# Recognition of SRP19 by a minibinder

The target is the SRP19 subunit of the signal recognition particle from a Thermoplasmata archaeon.

Target sequence: MPDHLYVYPTYLERGASRQDGRRIPATLALENASHEEIEAAARRLGFTATDEPNKQYPRTAFDSAGRVKIQKPPSMPKTRVLRALAEEIRRGRGRSGKP

Starting binder sequence: SKIKELLEKIKELLKEEKKKGFKSYSIEYKEYEGKIILYEIFVDGKKIMEVYENFTLEDLEYFLKDLIDFYLETLKNPEEYKKEDKEDEELKNQ

Computed backbone of the complex, before any changes:
Amino acid sequence: MPDHLYVYPTYLERGASRQDGRRIPATLALENASHEEIEAAARRLGFTATDEPNKQYPRTAFDSAGRVKIQKPPSMPKTRVLRALAEEIRRGRGRSGKP
Amino acid sequence: SKIKELLEKIKELLKEEKKKGFKSYSIEYKEYEGKIILYEIFVDGKKIMEVYENFTLEDLEYFLKDLIDFYLETLKNPEEYKKEDKEDEELKNQ
């Protein structure tokens, strides 16, 4: 079976607590990361990524605004992928202050 | 029924996941008008997940495994996660 990771915007969301679903430290997290940004960042980092815009994060009552299915090497830790995604999205947003 | 399928899958997953080293689990439920509307899953006394009727069995398996892995990581590094909880509180109080 391929080793895949679903990435929800909540995983990277600065306004979410870890109990709400954030999976990276708040200092690395982003405000309002979108599934489109996650897909684009994953592709720039060299991952095979599939956007699934109609899937919901199941722990919340709010619309989760999609998810991205990422194929990762089995040996690569999930948290390393998530941190790299957040850094790549931040890089793409530039220095104009969007966190 | 779907709700019964979800319960049986939860039991199967928790029995297998307990091999990872947590001490106990329990499953609670909420009813509305005589129907079960969700299951609450506790590990070592902490609620880690709510499972609604609309979960697929595949999503249930993925998320339960993921949330248990995350819980166990917090046990390995308790001070690090206390620090992150403080950071979360500071962001909320901005």

Every structure and every effect on binding described here is computed rather than measured.

## 1. F63L

Predicted binding after F63L is on par with that of the starting binder, which remains the template, the best design so far. In the binder's second helix, Phe63 rests against target Tyr8, Tyr57 and Pro58. Leucine keeps Tyr8 and Pro58 but gives up Tyr57, while binder Tyr62 gains contact with target Leu5. A smaller hydrophobic side chain apparently serves this patch adequately.

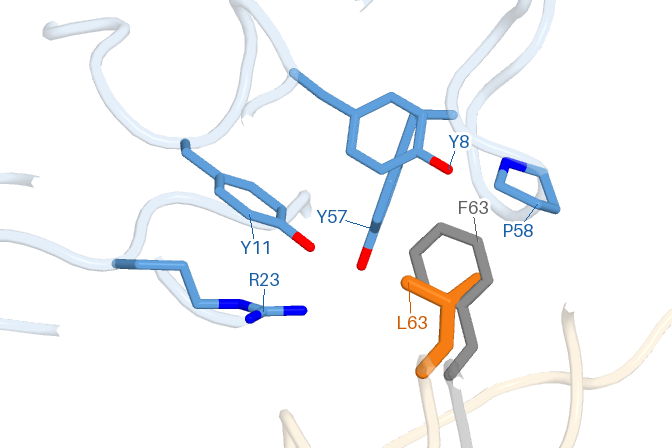
F63L beside target Tyr8, Tyr57 and Pro58, with the old side chain gray, the new one orange and target residues blue. In every panel, a dashed line is a polar contact in that particular model; the description keeps to bonds found in a majority of the models.

## 2. D59Y and F63I

It seems that D59Y and F63I, placed together in the template, are unfavorable to predicted binding. Tyrosine removes the charge that pairs binder Asp59 with target Arg67, and isoleucine puts a β-branched residue, less suited to a helix, beside the target's tyrosines. Either could be responsible, and the complex is too uncertain to show which. Neither edit is kept.

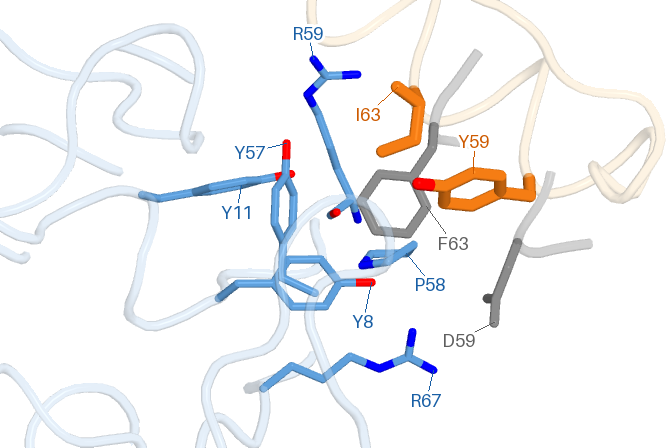
D59Y and F63I with target Tyr8, Tyr57, Pro58 and Arg67.

## 3. E84K

As modelled, E84K is a loss for binding. Glu84, in the binder's third helix, lies against target Arg18 and Pro25 and forms a salt bridge with the arginine. The variant cannot be placed reliably, but a lysine here would plausibly be repelled by that same arginine. The template stands.

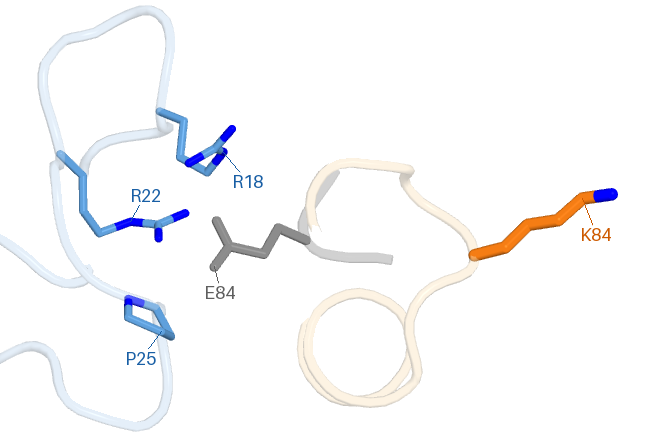
E84K laid onto the earlier design's pose, near target Arg18, Arg22 and Pro25.

## 4. D69R

In this binder, D69R is predicted to reduce binding and is set aside. Asp69 of the binder's second helix only grazes target Lys78, and the variant has no dependable bound arrangement. Direct contacts explain little, although the charge reversal may weaken longer-range attraction to this basic surface.

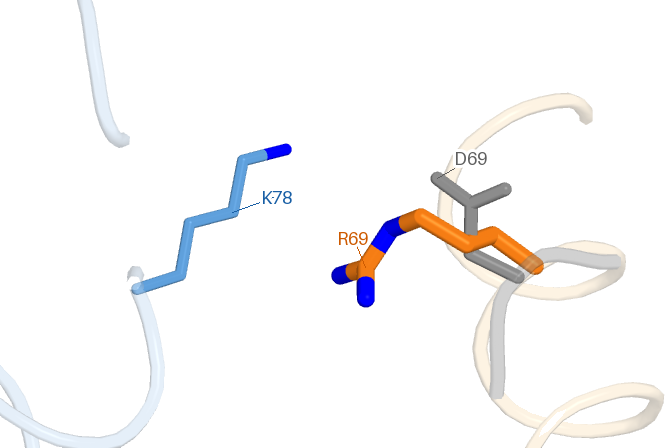
D69R near target Lys78.

## 5. E84W

With E84W, interaction with the target is expected to be favored, and this design becomes the template. Tryptophan gives up the salt bridge to target Arg18 but still lies against Arg18 and Pro25, and extends over Arg23 and Ile24. Binder Asp85 now pairs with target Arg18, and binder Asp59 with target Lys55. The broad indole probably covers this loop better, while a neighboring acid takes over the charge pairing.

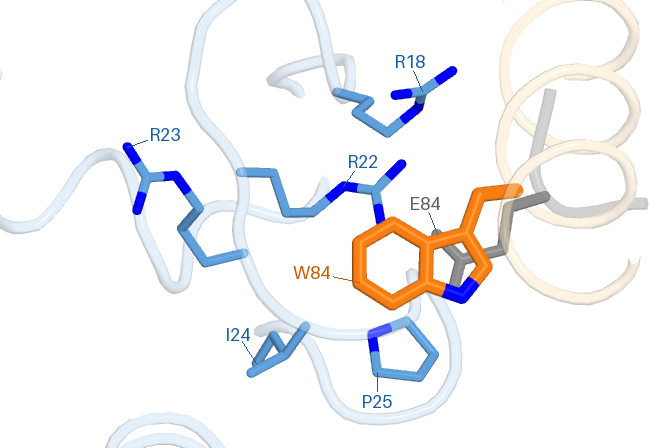
E84W against target Arg18, Arg23, Ile24 and Pro25.

## 6. Y81D

Computed binding after Y81D is worse than that of the template, so tyrosine stays. In the binder's third helix, Tyr81 leans on target Arg18. Aspartate forms a salt bridge there instead, while the bridge from binder Asp59 to target Lys55 disappears. With binder Asp85 already supplying a countercharge, the arginine may gain more from a ring than from another acid.

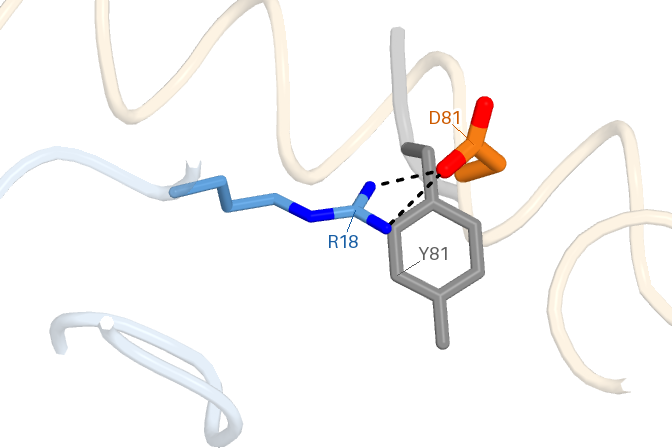
Y81D beside target Arg18.

## 7. D66L

In the template, D66L appears strongly unfavorable to predicted binding and is discarded. From the binder's second helix, Asp66 forms salt bridges with target Arg23 and Lys78 and a hydrogen bond to Tyr11. Leucine can make none of these, and no credible complex emerges. The carboxylate is probably an anchor of the interface.

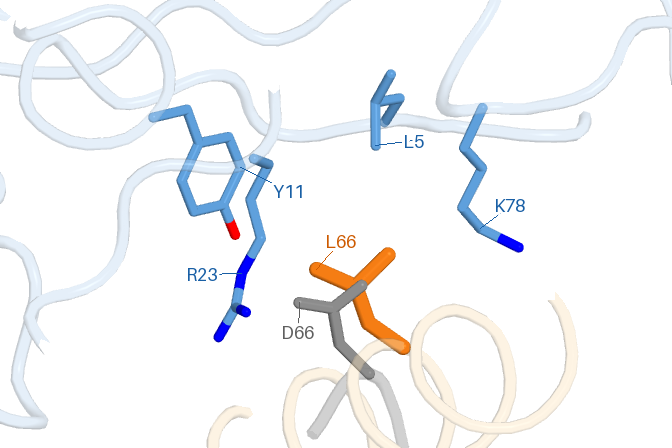
D66L among target Leu5, Tyr11, Arg23 and Lys78.

## 8. L67Q and P78E

By prediction, the pairing of L67Q and P78E is a non-event for binding, and the template is unchanged. Leu67 in the binder's second helix only brushes target Arg23 and Tyr57, whereas glutamine hydrogen-bonds to Arg23. Binder position 78, in the third helix, makes no lasting contact with either side chain. The new bond may merely repay the cost of taking an amide out of water.

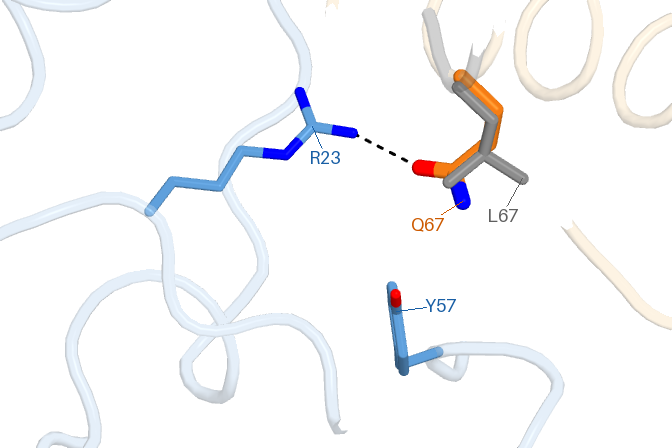
L67Q near target Arg23 and Tyr57.

## 9. Y62D and L67Q

Together, Y62D and L67Q greatly boost predicted binding, and both enter the template. In the binder's second helix, Tyr62 lies against target Tyr6 and hydrogen-bonds to its backbone. Aspartate still touches Tyr6 but bonds to target His4. Binder Gln67 replaces leucine's marginal contacts with hydrogen bonds to target Tyr11 and Arg59.

The binder's third strand also engages: its Lys47 makes a backbone hydrogen bond to target Arg59, its Met49 meets target Pro58, and its Glu50 pairs backbone to backbone with that proline. A smaller residue at 62 may let the binder settle closer. However, Y62D is not tested alone, so the gain belongs to the pair.

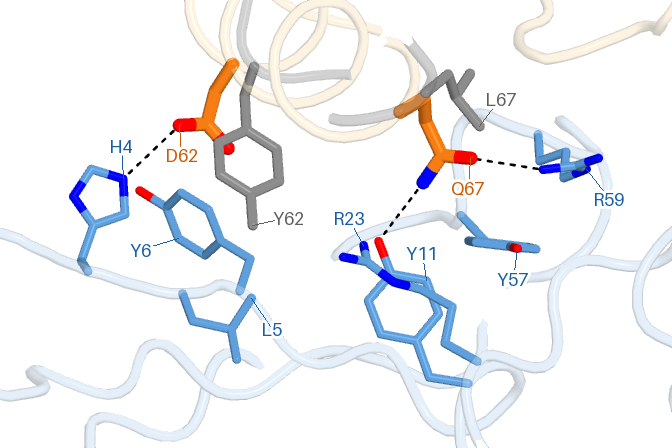
Y62D and L67Q with target His4, Tyr6, Tyr11 and Arg59.

## 10. W84L

With W84L, interaction with the target is expected to be strongly disfavored, and tryptophan is retained. Leucine still reaches target Arg18 and Pro25 but leaves Arg23 and Ile24. Binder Phe55 also loses target Tyr57, and a new hydrogen bond from binder Asn54 to target Gln56 does not compensate. Position 84 seems to need a broad surface as well as hydrophobic character.

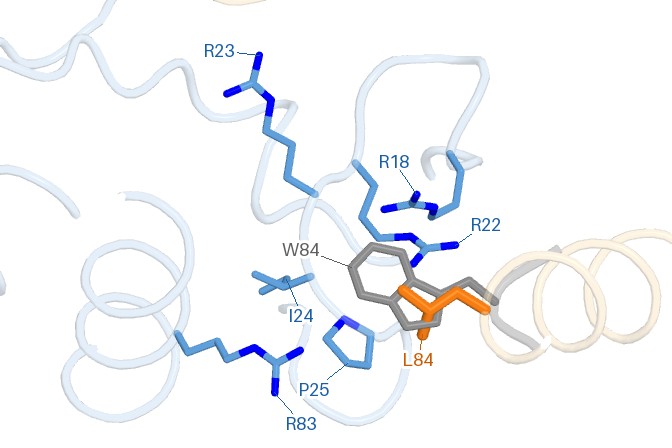
W84L against target Arg18, Arg23, Ile24 and Pro25.

## 11. F70D and W84F

Modelled binding after F70D and W84F is worse than that of the template, so neither is kept. Binder Phe84 touches the same target residues as tryptophan. In the second helix, binder Asp70 preserves phenylalanine's contact with target Arg23 and adds salt bridges to Arg18 and Arg23. Binder Glu87 pairs with target Arg22, but binder Asp85 loses target Arg18. Added charge pairs apparently fail to replace aromatic surface, though the edits cannot be judged separately.

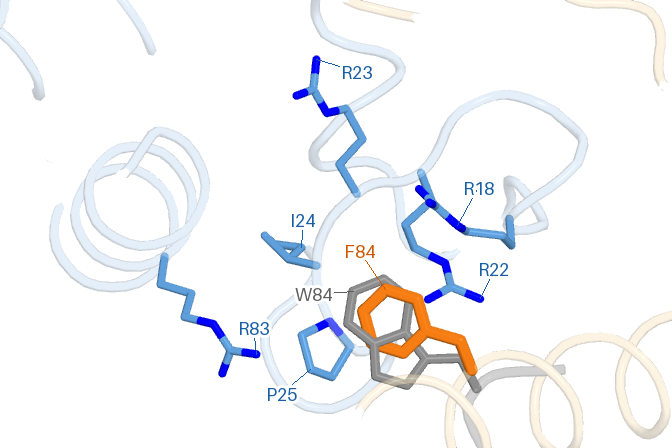
W84F against target Arg18, Arg23, Ile24 and Pro25.

## 12. M49I and E50D

It seems that M49I and E50D, both in the binder's third strand, are jointly unfavorable to computed binding. Isoleucine scarcely reaches target Pro58, on which methionine rests. Binder Asp50 gains a salt bridge to target Arg59 and hydrogen bonds to Thr60, but loses glutamate's bonds to the backbone of Pro58 and Ala61. Binder Lys47 also releases target Arg59. This suggests a less suitable strand alignment, and the template stands.

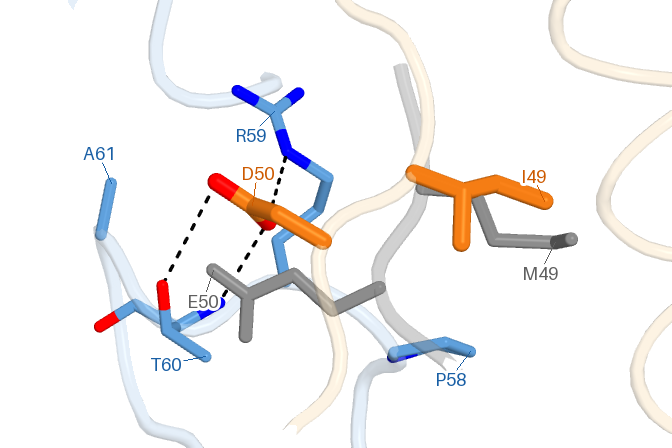
M49I and E50D along target Pro58, Arg59, Thr60 and Ala61.

## 13. Y52A

As modelled, Y52A is a loss for binding and is not adopted. Tyr52, in a binder loop, lies against target Ala61, whereas alanine makes no persistent contact. Binder Met49, Glu50 and Gln67 also lose contacts with target Pro58, Thr60 and Arg59, respectively. The ring may therefore help hold the surrounding interface in position.

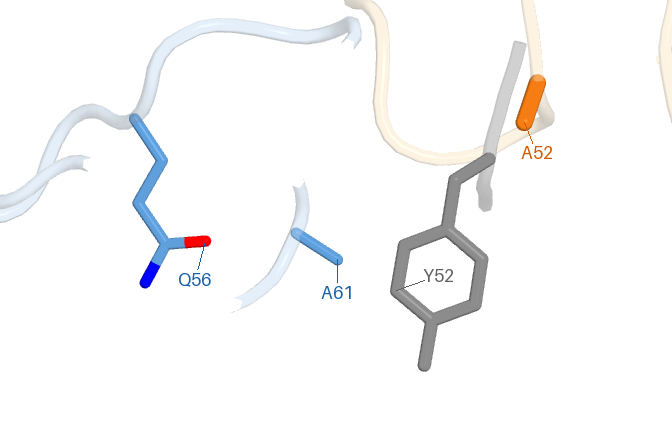
Y52A near target Gln56 and Ala61.

## 14. L38Y and N54V

In this binder, L38Y with N54V reduces predicted binding, and both are dropped. Leu38 in the binder's second strand meets target Phe62, while binder loop residue Asn54 skims target Gln56. Neither replacement holds a contact, and the third strand loses its backbone bonds to target Pro58 and Arg59. Tyrosine's bulk or valine's different backbone preferences could be the cause.

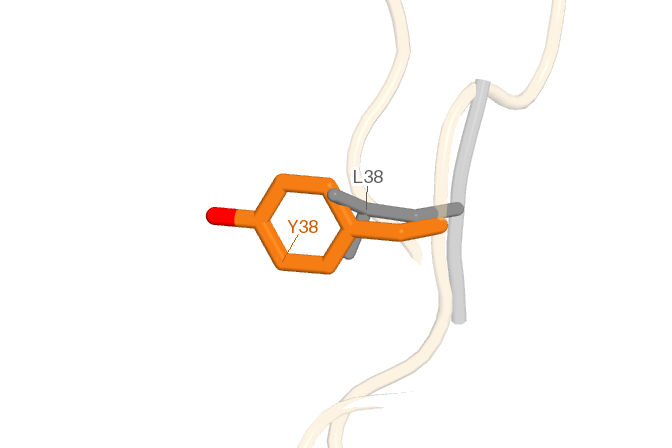
L38Y with the old binder laid onto the new pose and no target residue close enough to draw.

## 15. E87L

With E87L, interaction with the target is expected to be essentially unaffected, and the template keeps glutamate. In the binder's third helix, either residue only grazes target Ala26, with leucine also brushing Thr27. Binder Asp88 loses its contact with target Ser17 at no evident cost. Position 87 appears peripheral.

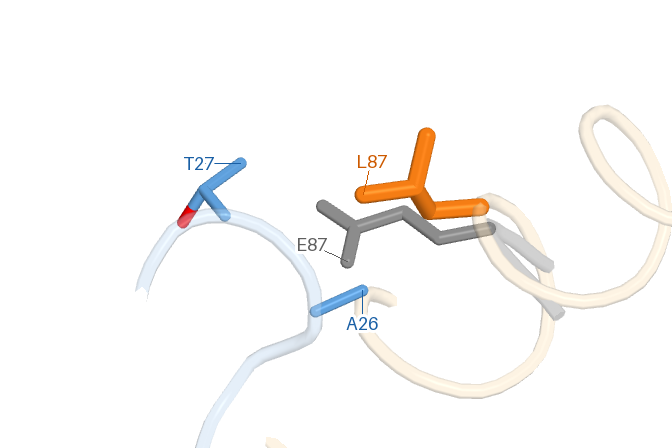
E87L near target Ala26 and Thr27.

## 16. D66F and Q67D

Predicted binding after D66F and Q67D is far worse than that of the template, which stands. Binder Phe66 touches target Tyr11, Arg23, Lys78, Thr79 and Leu82 but forfeits aspartate's salt bridges. Binder Asp67 pairs with target Arg23 in place of glutamine's hydrogen bonds to Tyr11 and Arg59, and third-strand contacts are lost. Both edits may contribute, but the result echoes D66L: nonpolar contact seems a poor substitute for this carboxylate.

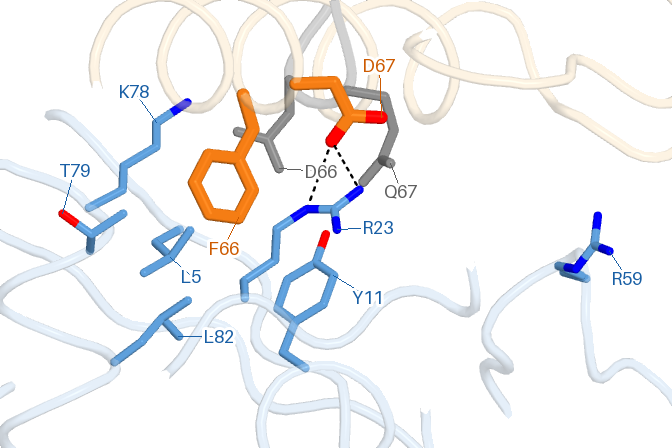
D66F and Q67D among target Tyr11, Arg23, Arg59, Lys78, Thr79 and Leu82.

## 17. D85Q and L91I

Placed in the template's third helix, D85Q and L91I appear strongly unfavorable to modelled binding, and neither is kept. Glutamine loses aspartate's salt bridge to target Arg18, while binder position 91 trades a faint contact with target Ala26 for one with Arg14. Farther away, binder Lys47 loses its backbone bond to target Arg59, and their positive charges approach. The missing acid is a plausible but unisolated cause, and the local contacts do not explain the distant rearrangement.

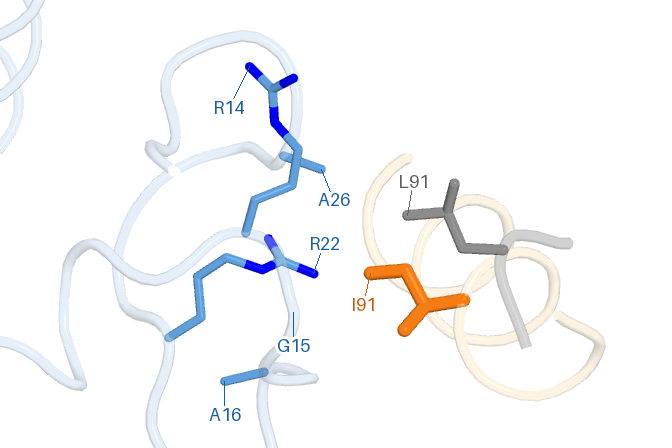
L91I near target Arg14, Arg22 and Ala26.

## What the target asks of a binder

The best design is design 9, which carries Y62D, L67Q and E84W and is predicted to bind far better than the starting binder, through a confidently modelled interface.

Final sequence: SKIKELLEKIKELLKEEKKKGFKSYSIEYKEYEGKIILYEIFVDGKKIMEVYENFTLEDLEDFLKDQIDFYLETLKNPEEYKKWDKEDEELKNQ

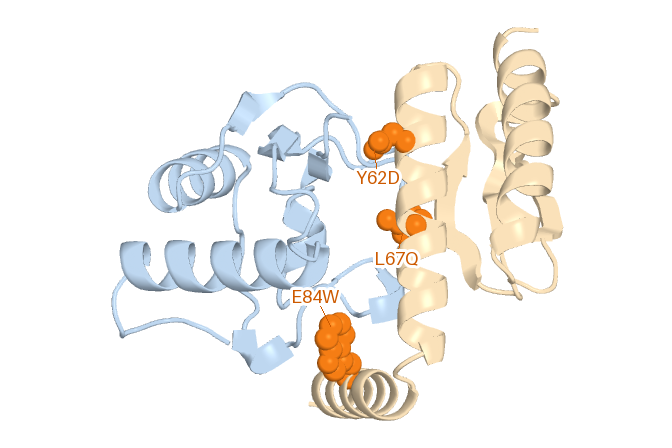
The final complex, with the target pale blue, the binder pale orange and side chains that differ from the start as orange spheres.

The predictions favor a binder that meets this basic surface with both acids and aromatic rings. Binder Asp66 pairs with target Arg23 and Lys78. Binder Asp59 and Asp85 supply further countercharges, though they are tested only in paired edits. Binder Trp84 covers the target's Arg18 and its Arg23 to Pro25 loop, with binder Tyr81 also against Arg18.

Around target Tyr57 to Phe62, the predictions favor phenylalanine or leucine at binder position 63, tyrosine at 52, and an undisturbed third strand bearing Met49 and Glu50. That strand engages when a small acid at 62 accompanies a hydrogen-bonding amide at 67.

They disfavor positive charge at binder positions 69 and 84, nonpolar residues at 66, and small replacements for the rings at 52, 81 and 84. An added salt bridge does not assure better predicted binding when it costs aromatic contact or shifts the backbone pairing.